The target is the nucleotidyl transferase AbiEii toxin of a type IV toxin–antitoxin system from Actinomycetes.

Target sequence: MDPLHARLARLGLEAAAKYGFVLAGGYAVQAHGFLERLSDDVDLFTDVGDPTAFAEAVAAVTEAYRIAGLTVEVDRSGDVFARLSVVDEQGRDAKIEMGCDWRSRPPAFLEIGPVLHPDDAVANKVTTLFGRAAPRDYLDVHAALVSGRYSPDRLLELAAEHDDGFDQGYFAQALEAVDRWPDREYEVYGIGKEQIEAMRQGLRAWAAEILRGGGTR

Starting minibinder sequence: MRKLNDPGYPSLEAIRREYRQVKRRAKELAEEGNEEGAERLLLKFKFRFQRDYPDLELEDLEI

Folding the sequences together gives this model.
Amino acid sequence: MDPLHARLARLGLEAAAKYGFVLAGGYAVQAHGFLERLSDDVDLFTDVGDPTAFAEAVAAVTEAYRIAGLTVEVDRSGDVFARLSVVDEQGRDAKIEMGCDWRSRPPAFLEIGPVLHPDDAVANKVTTLFGRAAPRDYLDVHAALVSGRYSPDRLLELAAEHDDGFDQGYFAQALEAVDRWPDREYEVYGIGKEQIEAMRQGLRAWAAEILRGGGTR
Amino acid sequence: MRKLNDPGYPSLEAIRREYRQVKRRAKELAEEGNEEGAERLLLKFKFRFQRDYPDLELEDLEI
């Protein structure tokens, strides 16, 4: 984990502990050992749906960072999502995303603090590909698929549990579109052409499998 | 459905269409007695919306 990101995660989790925030996103998936790709953001999620509590948590995290000597700007602020831009004493920058999302399992408590349960972390990756389908979403879902810790059917089950709008047919279409991003969009995450081709083939094969089974499942 | 073939942003009309679909599905879930599923679905959309479209409010989609 990048040292600046680790500092921000620790400070953020401490400041927002009473609001139920846990480490989520790419670093939660990394913490459970699914993935080692470069991560751009620190993600802190809560399952507490109170807009007032959410605003208080954002303010508390912002204040904790400023007390620690960091420069903080609130780039985006809503009642279920916020983004902070942080610059440290050496001019290094980072982004923090805070969000409200449902979870099905209690958090895991790791050395860094509370972390989203691996089932929830992986389910969030599958539903993010379903809804956004950015290059890193393909990388993350492929990592979960080839980890050997989740069957393809289990990944679909977890996604449907987390997003009642989840549709396997539309998800398969999103998987097939892995080819619409040029290699350079995946290469920025530190993987080579051989790994990209393996990912494309694996995700297309999964999509084909879903579509073959759609009438009988 | 918003897809990966546009690395930029979807049109405002595409976002409105997605919101209408989400609301319709949430209403269906509620009518089936699954109020929690309806709430999760709306929360999921609201999260993505606030993340991806900071200059818009949900009220902007109600046209």

All structures and outcomes here come from computational prediction, and none has been measured.

The first variant combines Lys44→Met, Lys46→Ala and Gln50→Ser in binder helix 2. In the starting design, the initial reference, the lysines form salt bridges with target Asp101 and Asp79, respectively, and Gln50 hydrogen-bonds to the target backbone from Asp79 to Phe81. Adding these substitutions is predicted to make binding much weaker. No reliable pose emerges. Removing several polar anchors at once may be responsible, but their contributions cannot be separated.

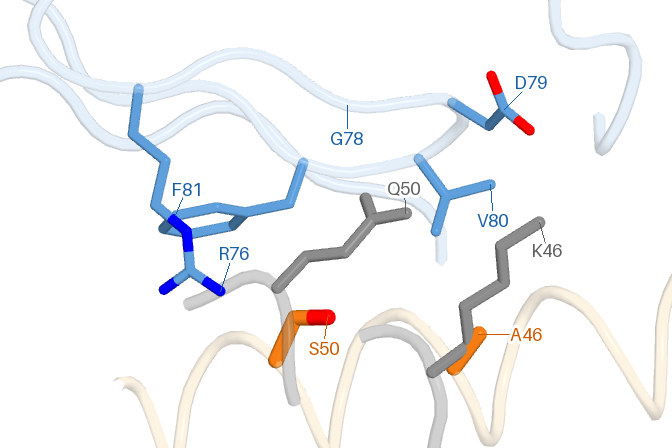
Gln50→Ser and Lys46→Ala, with old side chains in gray, new ones in orange, and target Arg76, Asp79, Val80 and Phe81 in blue. These views use one predicted model apiece and draw its polar contacts as dashes; the text follows the consensus of the predictions, so the two can differ.

Leu41→Ser, Lys44→Arg and Asp52→Asn also alter helix 2. Lys44 pairs with target Asp101, while Leu41 only grazes target Asp163 and Gly165, and Asp52 target Arg76. This variant is modelled as probably tighter than the reference, and replaces it. In a shifted pose, Ser41 hydrogen-bonds to target Asp164. Arg44 forms a salt bridge with the same aspartate, lies against target Trp102 and His162, and bonds to the Glu161 backbone. A hydroxyl and a guanidinium group plausibly suit this acidic stretch, although no substitution is tested alone.

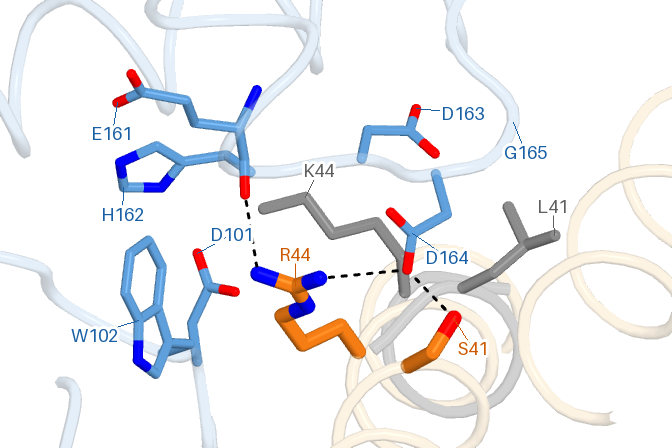
Lys44→Arg and Leu41→Ser, with target Asp101, Trp102 and Glu161 through Gly165.

Tyr53→His changes a loop residue just beyond helix 2 that hydrogen-bonds to the backbone of target Gly131. Predicted binding strength is higher than for the reference, and the substitution is carried forward. Histidine keeps the same bond, while binder Gln21 and Gln50 each lose one to the target backbone. The smaller ring may fit more easily, but the contacts do not explain the gain.

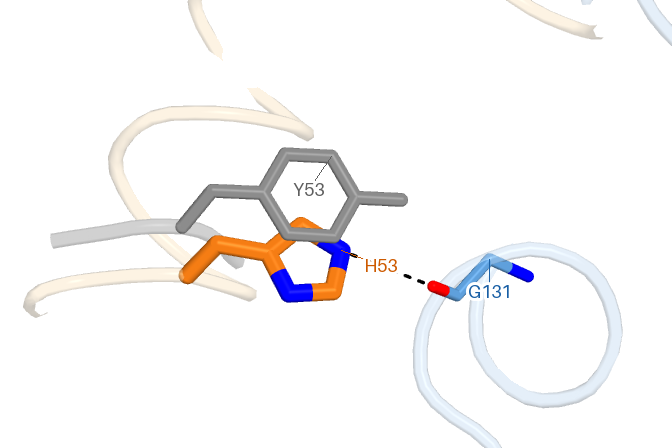
Tyr53→His, with target Gly131.

Leu43→Thr, Phe47→Ile and Arg51→His run along one face of helix 2. Leu43 touches target Val80, Phe47 nestles among target Phe45, Val80, Phe81 and Gly99 through Asp101, and Arg51 pairs with target Glu97. If the binder takes on these substitutions, its engagement is expected to be severely impaired. The variant cannot be placed with confidence. Losing a well-enclosed aromatic ring together with a salt bridge is a plausible cause.

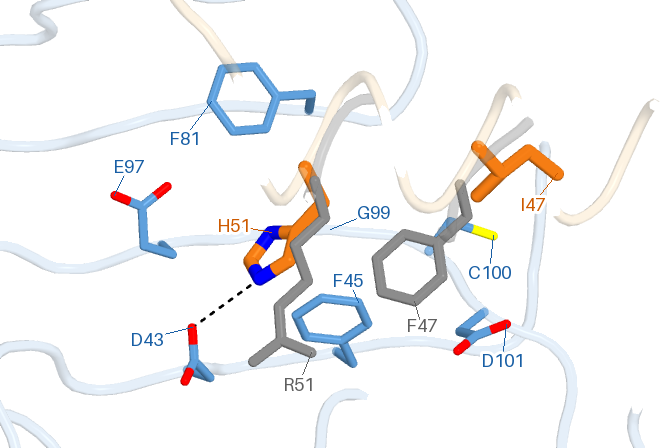
Arg51→His and Phe47→Ile, with target Asp43, Phe45, Phe81, Glu97 and Gly99 through Asp101.

The next variant carries Arg17→Glu in helix 1 with Arg44→Gln and Asn52→Asp in helix 2. Arg17 rests on target Tyr170, Arg44 pairs with target Asp164, and Asn52 lies against target Arg132. Of the two designs, the better predicted binder is the reference. Neither new carboxylate finds a lasting partner, and Gln44 offers only a hydrogen bond to the target His162 backbone. The lost contacts and added negative charge probably both count against it on this acidic surface.

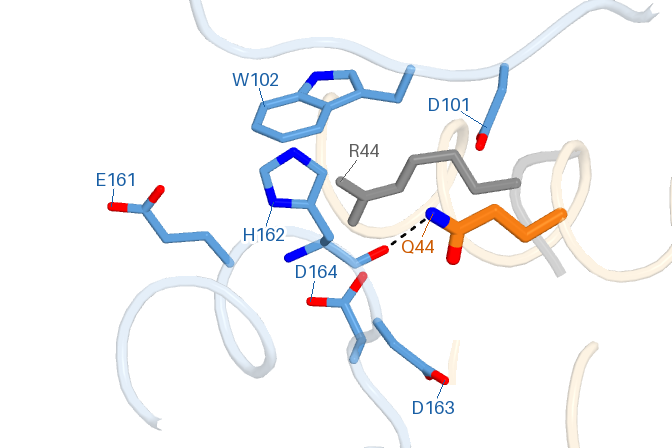
Arg44→Gln, with target Asp101, Trp102 and Glu161 through Asp164.

Glu18→Asp shortens a helix 1 side chain that touches target Phe130 and Gly165 and sits near the like-charged Asp163. Making this substitution should weaken binding, according to the prediction. Asp18 still meets Gly165 and remains close to Asp163, but no longer reaches Phe130. It appears to give up packing against the ring without relieving the repulsion.

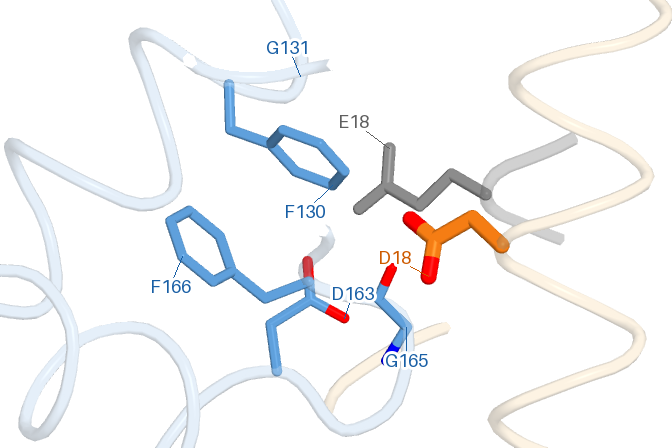
Glu18→Asp, with target Phe130, Asp163 and Gly165.

Glu18→Leu, Arg44→His and Arg51→Lys span both helices. Glu18 contacts target Phe130 and Gly165, and the arginines pair with target Asp164 and Glu97, respectively. The variant is computed to be probably far looser than the reference. Leu18 keeps only Phe130, and Lys51 forms salt bridges with target Asp43 and Glu97. His44 hydrogen-bonds to target Asp101 but leaves Trp102 and Asp164. Its shorter reach and weaker basicity may contribute, as may the loss of a bond from binder Arg48 to the target His162 backbone.

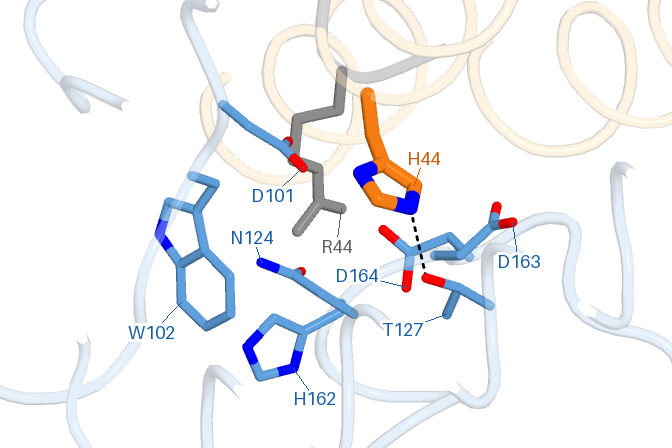
Arg44→His, with target Asp101, Trp102 and His162 through Asp164.

Arg17→Trp and Val22→Tyr in helix 1 are combined with Asn52→Val in helix 2. The original residues touch target Tyr170, Asp164 and Arg132, respectively. Modelled binding strength is much lower than for the reference. Trp17 and Val52 keep their partners, whereas Tyr22 hydrogen-bonds to target Asp163 and leans on Gly165, which binder Glu18 no longer touches. The added bulk may disturb the fit along this target loop, although the contacts do not clearly account for so large a loss.

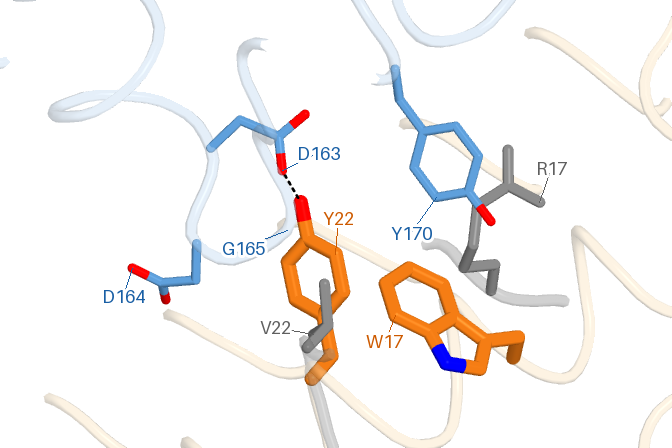
Val22→Tyr and Arg17→Trp, with target Asp163 through Gly165 and Tyr170.

Pro7→Leu and Tyr9→Asp alter the binder's N-terminal loop, and Arg48→Phe alters helix 2. Both loop residues lie against target Trp181, with Tyr9 also touching target Arg132 and Ala134. Arg48 pairs with target Asp163 and bonds to the His162 backbone. With these substitutions, predicted engagement is impaired. None of the new residues holds a stable contact, and the binder moves, separating helix 1 from target Phe130 and Tyr170. Lost loop packing, lost charge pairing or both could be responsible.

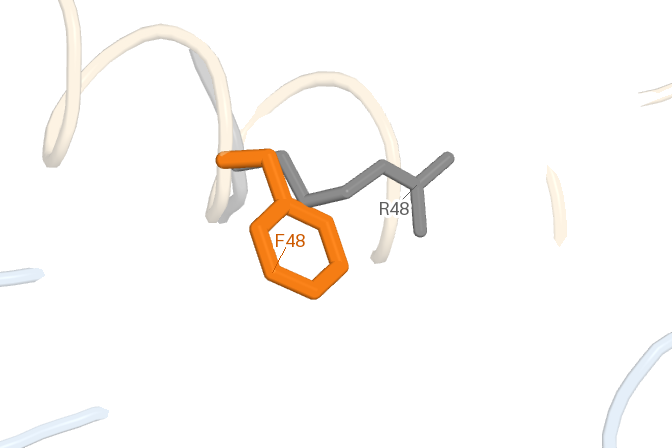
Arg48→Phe, with the old binder overlaid on the new pose and no target residue near enough to draw.

Lys46→Val replaces a helix 2 residue that forms a salt bridge with target Asp79 and touches Val80. Between this variant and the reference, neither is predicted to be the clearly better binder, so the reference stays. Val46 keeps the Val80 contact without the salt bridge, and binder Arg51 gains contact with target Phe45. The charge pair seems dispensable here, perhaps because the new packing compensates for it.

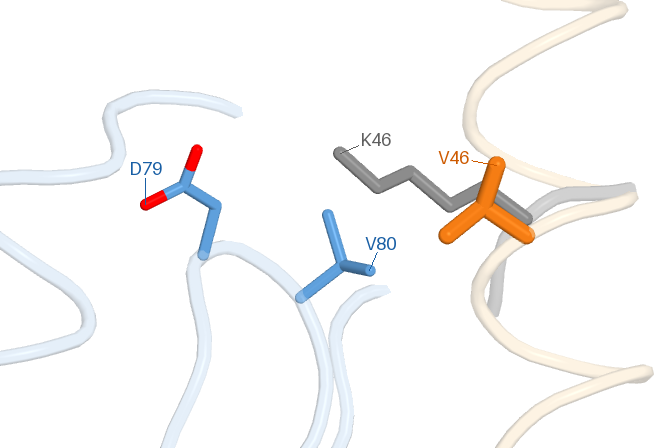
Lys46→Val, with target Asp79 and Val80.

Arg48→Val changes only the helix 2 arginine that engages target Asp163 and the His162 backbone. This substitution is expected to make binding much weaker. Val48 has no persistent partner, and the pose changes, with binder Tyr9, Arg17 and Glu18 losing target Arg132, Tyr170 and Phe130, respectively. New hydrogen bonds elsewhere evidently do not compensate. The isolated change suggests that arginine's reach and charge help position the whole binder, though valine's low helix propensity may also matter.

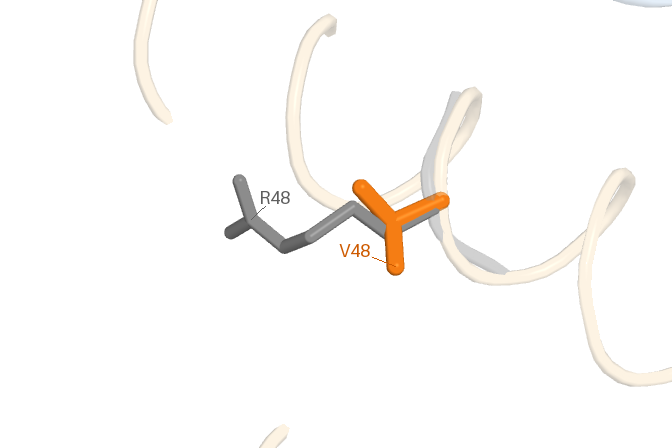
Arg48→Val, with the old binder superimposed on the new pose and no target residue within drawing range.

Val22→Lys in helix 1 accompanies Arg44→Gln and Arg48→Gln in helix 2. Val22 and Arg44 both contact target Asp164, and Arg48 pairs with target Asp163. The prediction marks this variant as probably much looser than the reference. Lys22 forms its own salt bridge with Asp163 and Gln44 bonds to the target His162 backbone, but Gln48 only brushes target Asp101 and Thr128. Neutral amides appear to be poor replacements for the arginine pair, even with a new positive charge nearby.

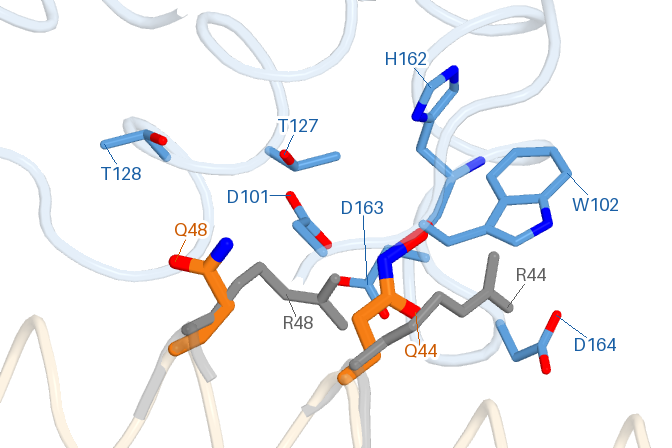
Arg44→Gln and Arg48→Gln, with target Asp101, Thr128 and His162 through Asp164.

Tyr9→Lys, Arg51→Met and Pro54→Leu affect two loops and helix 2. Tyr9 touches target Arg132, Ala134 and Trp181, Arg51 engages target Phe81 and Glu97, and Pro54 rests on target Arg76. Computed binding strength falls far below that of the reference. In an altered pose, Lys9 makes no lasting contact, Met51 keeps Phe81 without the salt bridge, and Leu54 touches Arg76 and bonds to it through its own backbone. The missing aromatic packing and charge pair may together unseat helix 1, which also loses contacts.

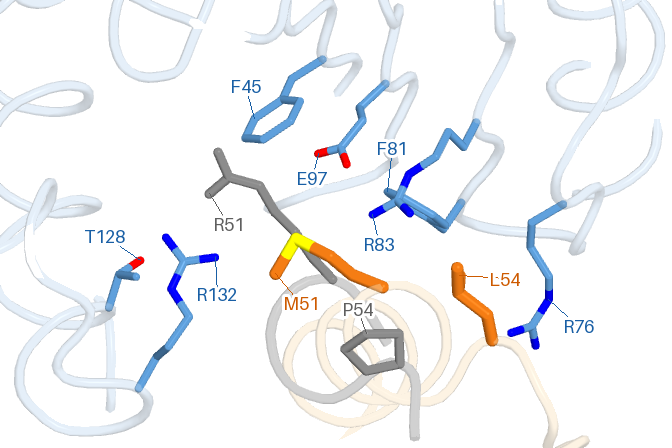
Arg51→Met and Pro54→Leu, with target Arg76, Phe81, Glu97 and Arg132.

Arg25→Tyr in helix 1 is joined by Phe47→Lys and Gln50→Leu in helix 2. Arg25 lies against target Asp164, Phe47 occupies the site around target Phe45 and Phe81, and Gln50 contacts target Arg76 and Phe81. If the binder adopts this set, its engagement is predicted to be greatly impaired. The pose is too uncertain to assign contacts. Placing a charge in the largely nonpolar site of Phe47 is a likely cost, though it is not isolated here.

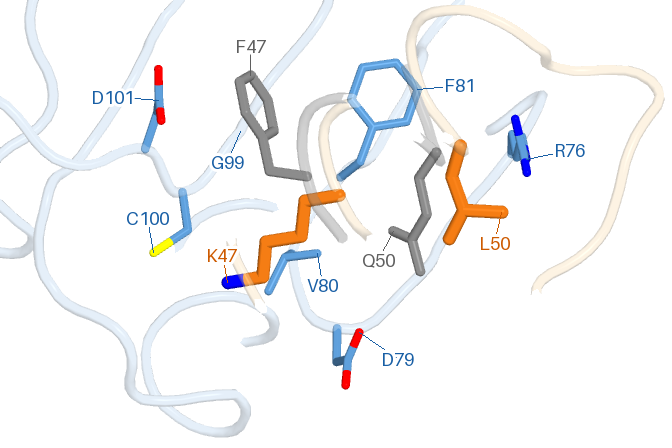
Phe47→Lys and Gln50→Leu, overlaid on the earlier design's pose, with target Arg76, Asp79 through Phe81 and Gly99 through Asp101.

Pro7→Asp in the N-terminal loop comes with Leu43→Phe and Arg48→Ile in helix 2. Pro7 touches target Trp181, Leu43 target Val80, and Arg48 target His162 and Asp163. Of the two designs, the reference is by far the better binder in the prediction. No dependable arrangement is found for the complex. The result agrees with the cost of Arg48→Val, although the other substitutions may add to it.

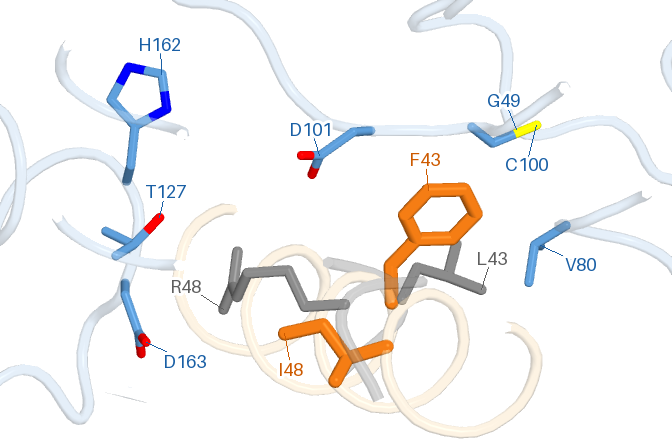
Leu43→Phe and Arg48→Ile, with target Val80, Cys100, Asp101, His162 and Asp163.

Gly8→His, Arg48→Tyr and Arg51→Met involve the same loop and helix. Gly8 skims target Ala133, Arg180 and Trp181, while the arginines pair with target Asp163 and Glu97. Adding these substitutions is predicted to weaken binding greatly. The binder settles differently, with neither His8 nor Tyr48 in stable contact. Met51 touches target Phe81 and bonds through its backbone to target Arg76. Removing both salt bridges probably deprives helix 2 of its usual anchoring.

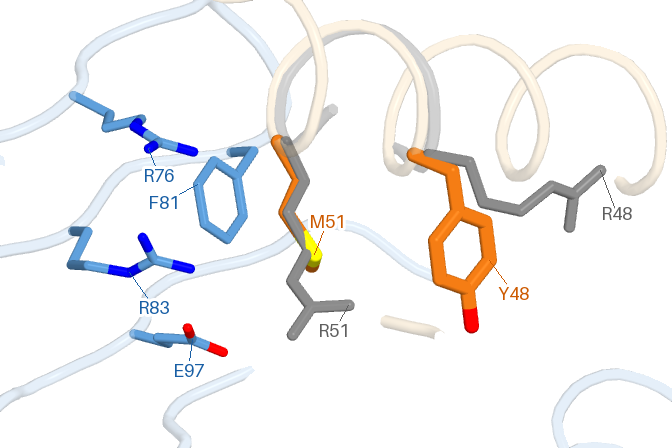
Arg51→Met and Arg48→Tyr, with the old binder overlaid on the new pose beside target Arg76, Phe81, Arg83 and Glu97.

Met1→Asp, Glu18→His and Gln50→Glu alter the N-terminus and both helices. Met1 has no stable partner, Glu18 touches target Phe130 and Gly165 near Asp163, and Gln50 contacts target Arg76 and Phe81. The variant is modelled as probably tighter than the reference, and takes its place. His18 preserves the packing and hydrogen-bonds to Asp163, Asp1 stays unengaged, and Glu50 keeps only Phe81. Binder Arg48 also gains a hydrogen bond to target Asn124. Exchanging repulsion for a hydrogen bond at position 18 is a plausible explanation, but the substitutions are tested only together.

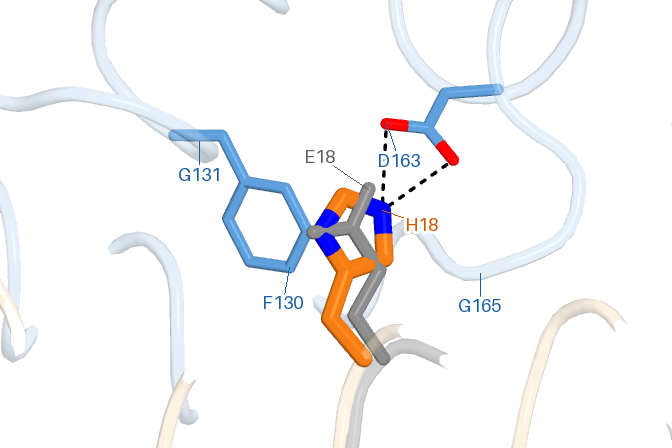
Glu18→His, with target Phe130, Gly131, Asp163 and Gly165.

This variant is the best design overall, with a confidently modelled interface and much stronger predicted binding than the starting design. It carries Met1→Asp, Glu18→His, Leu41→Ser, Lys44→Arg, Gln50→Glu, Asp52→Asn and Tyr53→His.

Final sequence: DRKLNDPGYPSLEAIRRHYRQVKRRAKELAEEGNEEGAERSLLRFKFRFERNHPDLELEDLEI

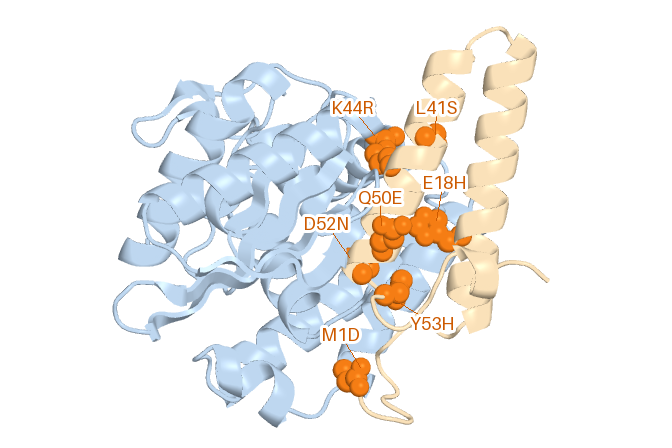
The final complex, with the target in pale blue, the binder in pale orange and side chains that differ from the start as orange spheres.

The predictions favor a binder whose helix 2 presents an aromatic ring flanked by long, positively charged side chains. In the final design, Phe47 sits against target Phe45, Val80 and Phe81. Arg44 and Arg48 engage target Asp101 and the His162 backbone, having earlier paired with Asp164 and Asp163, and Arg51 pairs with target Asp43 and Glu97. The evidence is most direct for Arg48, since the others change only in combination.

Around this core, the favored design has a small hydrogen-bond donor at position 41 for target Asp164, and histidine rather than tyrosine at 53 for the target Gly131 backbone. Position 18 appears to need a side chain that reaches target Phe130 and complements Asp163. Binder Tyr9 and Arg17 extend the interface to target Trp181 and Tyr170, while position 46 tolerates valine. The predictions disfavor shortening Glu18 to aspartate and replacing Arg48, as well as combinations that remove the Phe47 ring, neutralize position 44 or 51, put a charge at position 9, or place bulky aromatics at positions 17 and 22.